# Design review: a minibinder against an HTH iclR-type domain

The starting design is a 63-residue minibinder that lays its second helix against the target, with the first and third helices contributing alongside. The target is an HTH iclR-type domain-containing protein from Candidatus Aenigmatarchaeota archaeon, and the sequence shown may be one domain of it.

Target sequence: MGRKKGFDEKKIAAIIEFLYTNQEGVWIRRIARETGMDNHTVTKYIDSLLRPFIEDISLAGESKTMLRVVRLKPFVIEKLAEGRSVQQILKILKLINQPGE

Starting binder sequence: QSLMERMLIKYIEDGKNKDKFLDGMDDFWDKNGRMPSIDEQLEIFVSVSTKEELEELKKEVLQ

Structure prediction before any mutation:
Amino acid sequence: MGRKKGFDEKKIAAIIEFLYTNQEGVWIRRIARETGMDNHTVTKYIDSLLRPFIEDISLAGESKTMLRVVRLKPFVIEKLAEGRSVQQILKILKLINQPGE
Amino acid sequence: QSLMERMLIKYIEDGKNKDKFLDGMDDFWDKNGRMPSIDEQLEIFVSVSTKEELEELKKEVLQ
């Protein structure tokens, strides 16, 4: 996997690991601060590459205009708890992103 | 959904003082290392707001 093909795997792993230790959810700006990334970059990773692994939650449930809080979907938490590494999870992500092969 | 929760939602939606609320959230995290509960988020909201702001939000929500 080269830099030209997309996302920084170290940044991806940092986001996943932080969300794994904070499974109830965390707001975007806190994720950015804890991972050393800017808000825009975190948002881009979450809304594109990590979309299949992450769910949004909100203060009032369903409104998208509220403070944005995200967490790992339960299946990701289960895979990590089974002892799969973040790298194994990233390999699953790469397979999902190459449909039709 | 309580009146105070609806006021916080409106406060965030307006965007004017979202940074103040986020600063309060960050202070909470720096001290406690965790996401504040809904009640704790409401306490943060009140602490970063003026009485005038709360009364205006209350009027807007109750319309």

All structures and binding effects described here are computed predictions, not experimental findings.

On binder helix 2, Asp19, Asp23, Asp26 and Asp30 form salt bridges with a basic patch made of target Arg29, Arg30 and Arg33. Binder Leu22, Met25, Trp29 and Met35 gather around target Trp27. The target loop running from Leu59 to Leu67 meets binder Ile9 and Ile12 from helix 1, Phe21 from helix 2, and Ile38 and Gln41 from helix 3. Each trial modifies the baseline, meaning the best design so far.

## 1. L22G

The predicted call on L22G is reduced binding, so the baseline stays. Binder Leu22, in helix 2, rests against target Trp27, Arg29 and Leu67, and with glycine there the binder cannot be placed reliably. Removing the side chain probably leaves a gap, and glycine may also loosen the helix.

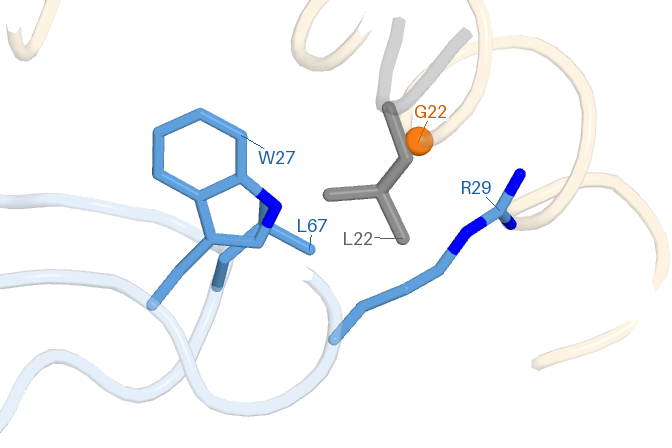
L22G beside target Trp27, Arg29 and Leu67, with the old side chain in gray, the new in orange and target residues in blue. Each close-up shows one of several predicted models, with close polar atoms joined by dashes; a bond that most other predictions lack is treated as absent in the text.

## 2. D23S+M25H

Applied to this binder, D23S+M25H is predicted to be highly detrimental to binding and is dropped. In helix 2, Asp23 pairs with target Arg29 and Met25 lies against target Trp27. The variant has no dependable bound arrangement. Lost charge, a more polar neighbor for the tryptophan, or both could be responsible.

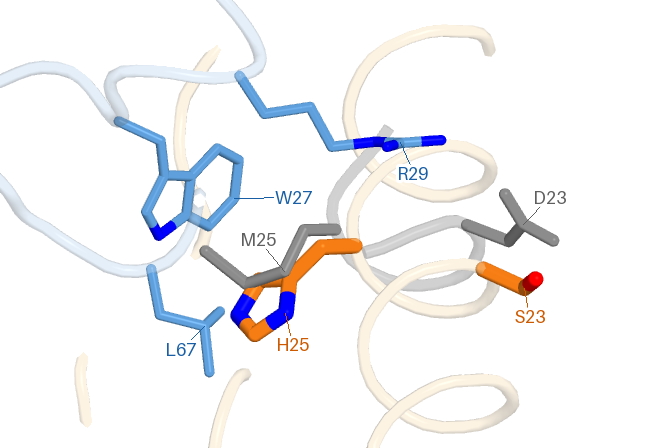
M25H and D23S with target Trp27, Arg29 and Leu67.

## 3. E5F+I12L

With E5F+I12L in place, predicted binding rises, and this becomes the baseline. In helix 1, Glu5 has no lasting contact, whereas Phe5 reaches target Leu59, Ala60 and Glu62. Binder Leu12 keeps target Met66 but gives up Leu67. Elsewhere, binder Pro36 gains target Trp27 and binder Ile9 loses target Ala60. An aromatic ring covering the loop is a plausible source of the gain, though neither change is tested alone.

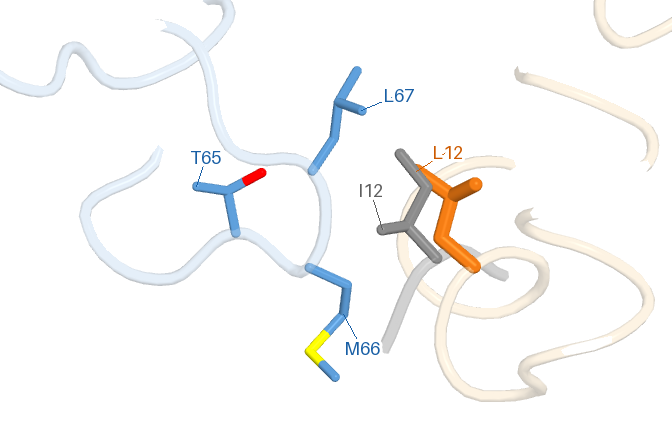
I12L with target Thr65, Met66 and Leu67.

## 4. L22E

Against the target, L22E is a predicted improvement on the baseline and is carried forward. Binder Glu22 retains leucine's contacts with target Trp27, Arg29 and Leu67, including the backbone hydrogen bond to Arg29, and adds a hydrogen bond to Trp27. That tryptophan loses its hydrogen bond with binder Asp26 and its contact with binder Pro36. Glutamate seems to fill the space with its methylene groups while offering the indole a polar partner.

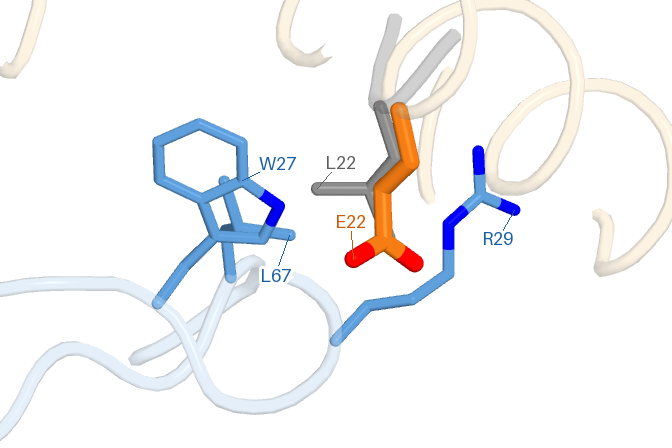
L22E with target Trp27, Arg29 and Leu67.

## 5. I9D+I38L

I9D+I38L is modelled as roughly neutral for binding and is not adopted. In helix 1, position 9 trades target Met66 for Thr65. In helix 3, Leu38 meets target Leu59 and Ala60, where Ile38 by now has no persistent contact. The effects may be small, or they may cancel.

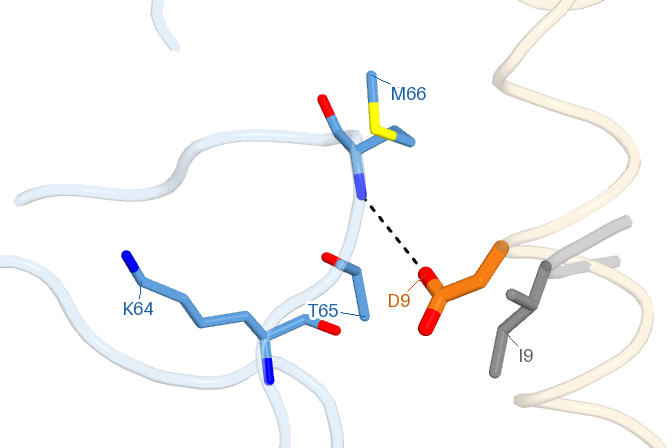
I9D with target Lys64, Thr65 and Met66.

## 6. D19A+M25L

The computed verdict on D19A+M25L is destabilizing for binding, and the baseline holds. Binder position 19 only grazes target Arg29 with either side chain. Binder Met25 spans target Trp27 and Leu67, but Leu25 reaches only the tryptophan. Target Met66 also exchanges binder Ile9 for Lys18. Leucine's shorter reach may matter, as may the removal of negative charge near the arginines.

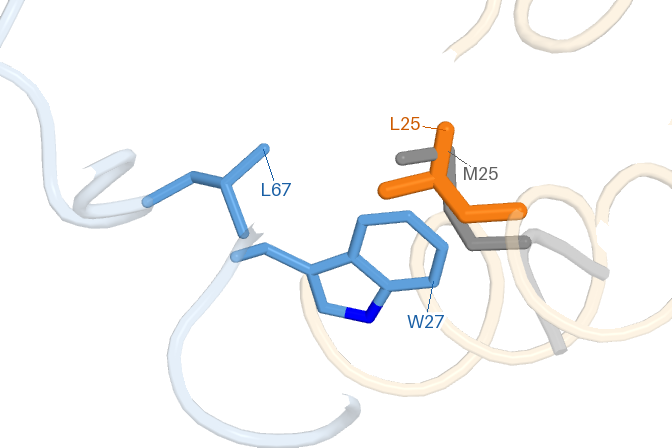
M25L with target Trp27 and Leu67.

## 7. L12E

For L12E, the prediction is sharply reduced binding, so binder Leu12 stays. Glu12 still touches target Met66 and adds a hydrogen bond to the backbone of target Leu67, while binder Leu8 also reaches the methionine. However, binder Phe5 loses target Leu59, and binder Glu22 no longer nestles against target Trp27. The new bond probably cannot repay the cost of stripping water from a charge beside a nonpolar residue.

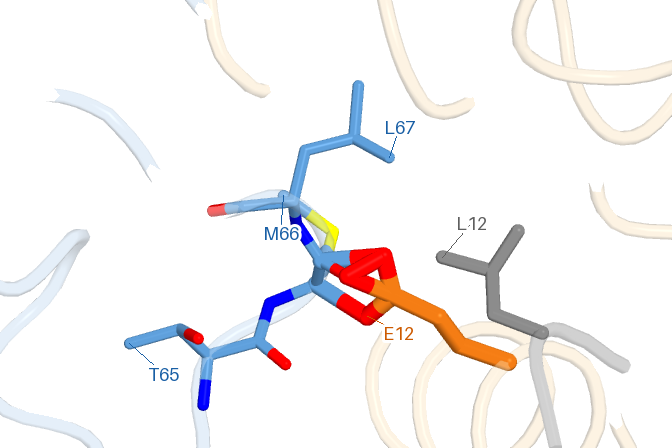
L12E with target Thr65, Met66 and Leu67.

## 8. E22Y

On this binder, E22Y is expected to be strongly detrimental to binding and is set aside. Tyr22 still lies among target Trp27, Arg29 and Leu67, but lacks glutamate's hydrogen bond to Trp27 and the backbone bond to Arg29. Binder Phe21 loses target Leu67. New contacts from binder Phe5 to target Ala60 and binder Asp26 to target Arg30 do not compensate. The ring may be too bulky here.

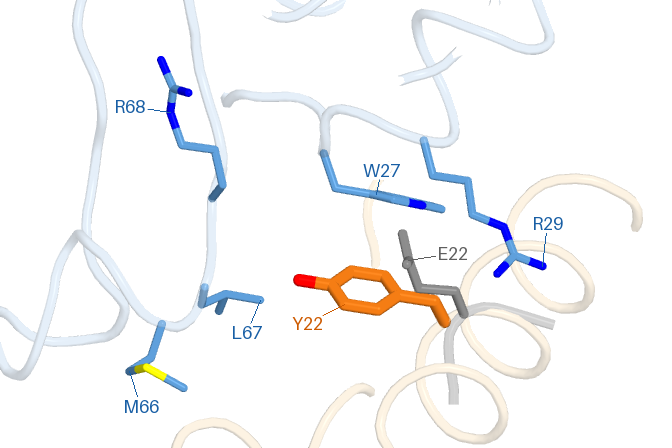
E22Y with target Trp27, Arg29, Met66, Leu67 and Arg68.

## 9. D19M+E22Y

With D19M+E22Y in place, modelled binding falls steeply, and the baseline is unchanged. Binder Met19, like the aspartate, only brushes target Arg29. This time binder Tyr22 keeps the backbone bond to that arginine, and binder Asp26 takes over hydrogen bonding to target Trp27. Since tyrosine does so poorly alone too, the side chain itself is a likelier problem than the backbone bond.

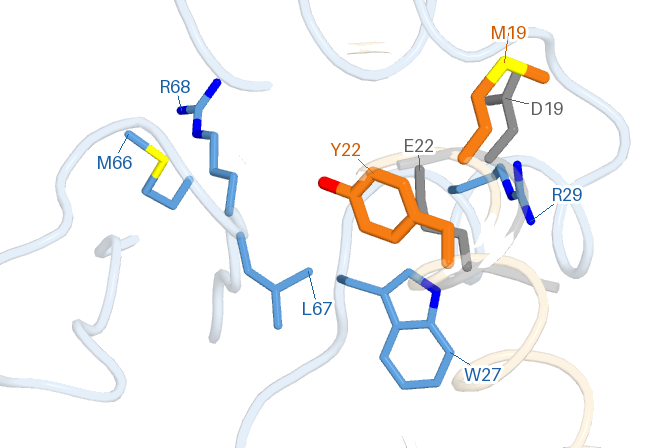
E22Y and D19M with target Trp27, Arg29, Met66, Leu67 and Arg68.

## 10. I9D+Q41M

I9D+Q41M registers as a predicted improvement on the baseline and replaces it. Where binder Ile9 simply touches target Met66, Asp9 contacts both Thr65 and Met66 and hydrogen bonds to the methionine's backbone. Binder Phe5 gains target Ala60 and Thr65, and binder Glu13 gains target Met66. In helix 3, Met41 skims target Leu59 and Leu67, replacing a glutamine that no longer makes steady contact.

Aspartate suits exposed loop backbone and may help seat helix 1. Still, I9D brings no net gain alongside I38L, so the credit belongs to the pair.

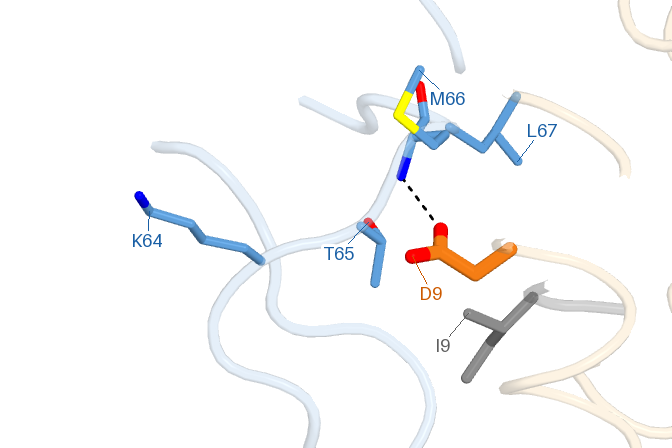
I9D with target Lys64, Thr65, Met66 and Leu67.

## 11. F5K+D9P

F5K+D9P is predicted to be unfavorable for binding and is not kept. Binder Lys5 holds none of phenylalanine's contacts with target Leu59, Ala60, Glu62 and Thr65. Binder Pro9 touches target Met66 but loses Thr65 and the backbone hydrogen bond, and binder Glu13 and Lys18 also let go of the methionine. Both changes plausibly weaken the hold on the loop, and proline may distort helix 1.

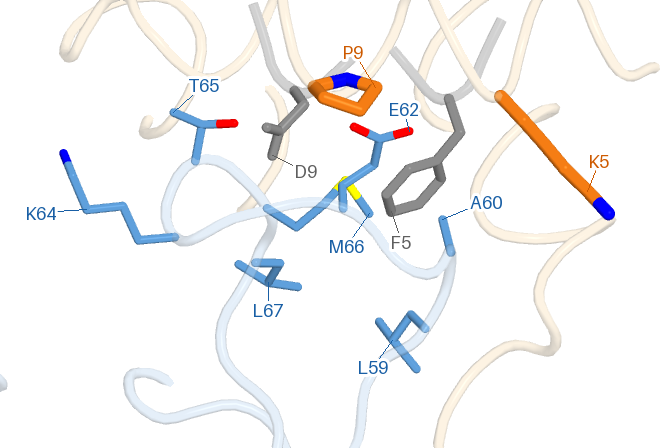
D9P and F5K with target Leu59, Ala60, Glu62, Thr65 and Met66.

## 12. S2Y+F5R

For S2Y+F5R, the modelled verdict is a less stable complex, so the baseline stands. Binder Tyr2 makes glancing contact with target Glu62, where serine has no regular partner. Binder Arg5 keeps only target Ala60 from the surface that phenylalanine covers. Although binder Glu22 and Met41 gain contacts, this and the lysine variant suggest that a flexible cation is a poor substitute for the ring.

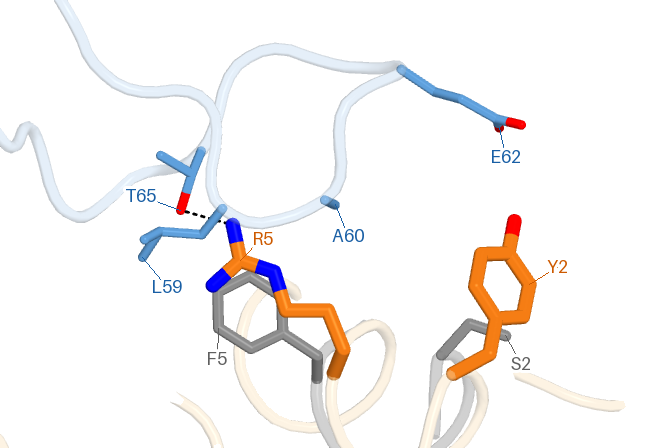
F5R and S2Y with target Leu59, Ala60, Glu62 and Thr65.

## 13. E22L

The predicted call on E22L is little change in binding, and binder Glu22 is retained. Leucine keeps the contact and backbone bond with target Arg29 but loses Trp27 and Leu67. In this baseline, glutamate already lacks the hydrogen bond to target Trp27 seen in trial 4, which may explain why its earlier advantage disappears.

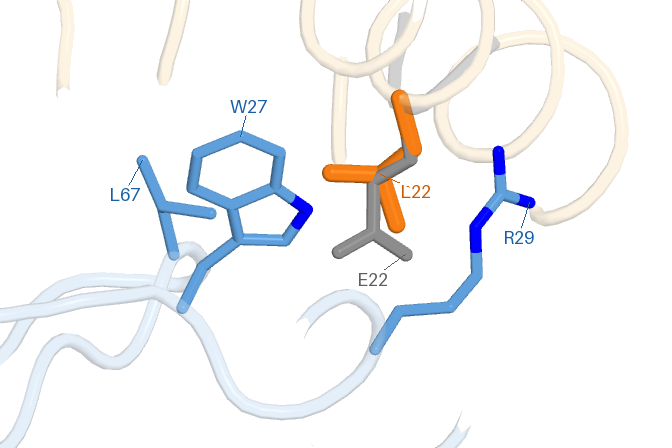
E22L with target Trp27, Arg29 and Leu67.

## 14. D9E+E22D

Applied to the baseline, D9E+E22D is predicted to be detrimental to binding and is discarded. Binder Glu9 reproduces aspartate's contacts. Binder Asp22 still touches target Arg29, but loses the backbone bond to it along with target Trp27 and Leu67. Binder Lys18 and Ile38 also lose loop contacts. With charge conserved, the shorter reach at position 22 is the likelier cause, though it is not isolated.

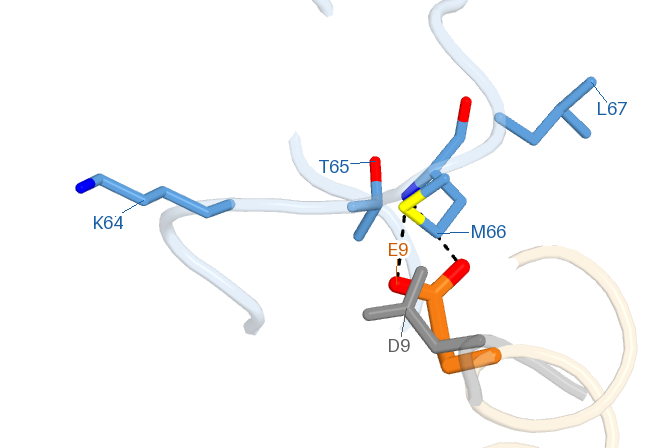
D9E with target Lys64, Thr65, Met66 and Leu67.

## 15. Q1Y+F21Y

With Q1Y+F21Y in place, computed binding falls, and neither change is kept. The binder's first residue stays at the fringe of target Ala60 either way. In helix 2, Phe21 sits against target Leu67, which Tyr21 hardly reaches. Binder Leu12 picks up that leucine, but binder Phe5 loses target Glu62 and Thr65. The added hydroxyl may be ill suited to this nonpolar contact.

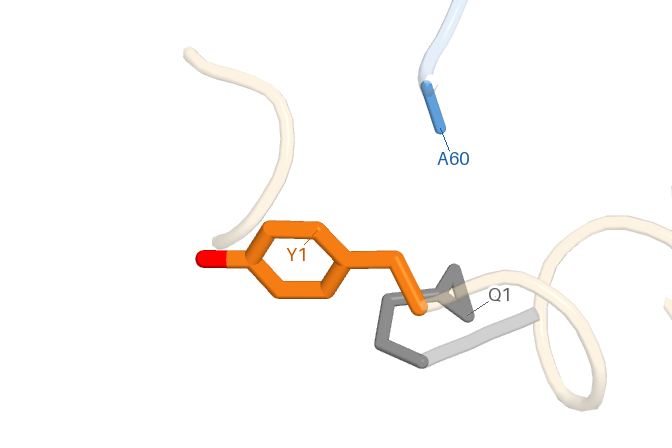
Q1Y with target Ala60.

## 16. D19E+D26W

Against the target, D19E+D26W is a large predicted regression from the baseline and is rejected. Binder Asp19 forms a salt bridge with target Arg29, and binder Asp26 with target Arg29, Arg30 and Arg33. No trustworthy placement emerges for the variant. Since Glu19 preserves its charge, suspicion falls mainly on putting a bulky, neutral tryptophan into the arginine cluster.

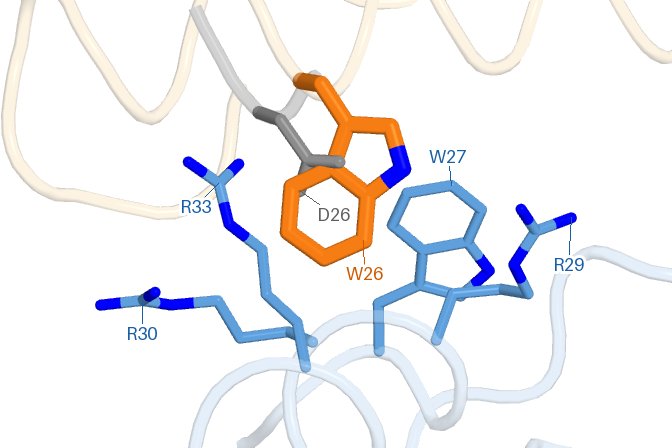
D26W with target Trp27, Arg29, Arg30 and Arg33.

## The resulting design and what the target favors

The best design comes from trial 10 and carries E5F+I9D+I12L+L22E+Q41M. It is predicted to bind far better than the start, with a confidently modelled interface.

Final binder sequence: QSLMFRMLDKYLEDGKNKDKFEDGMDDFWDKNGRMPSIDEMLEIFVSVSTKEELEELKKEVLQ

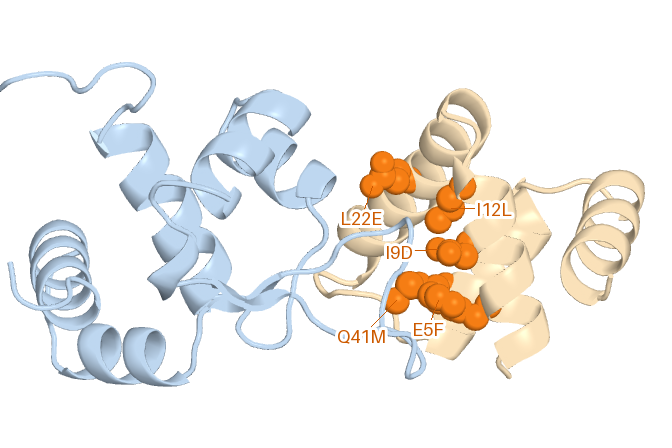
The final complex, with the target in pale blue, the binder in pale orange and side chains that differ from the start as orange spheres.

The predictions favor an acidic face on helix 2, with binder Asp19, Asp23 and Asp26 opposite the target's arginines. Around target Trp27, they favor keeping binder Met25. Binder Trp29 and Met35 also line that surface, though neither is varied. Binder position 22 suits a medium-sized side chain, with glutamate matching or beating leucine depending on context. Glycine and tyrosine do worse there, as does aspartate in a paired change.

Along the target loop, the predictions favor nonpolar cover from binder Phe5, Leu12 and Phe21, plus binder Asp9 bonding to the loop backbone in combination with Met41. The clearest things to avoid are glutamate at binder position 12 and tyrosine at 22. Paired changes also argue against cations at 5, proline at 9, tyrosine at 21 and removing the acids from helix 2. Overall, the models reward a binder that meets the arginines with carboxylates and covers the loop's nonpolar side chains with nonpolar groups of its own.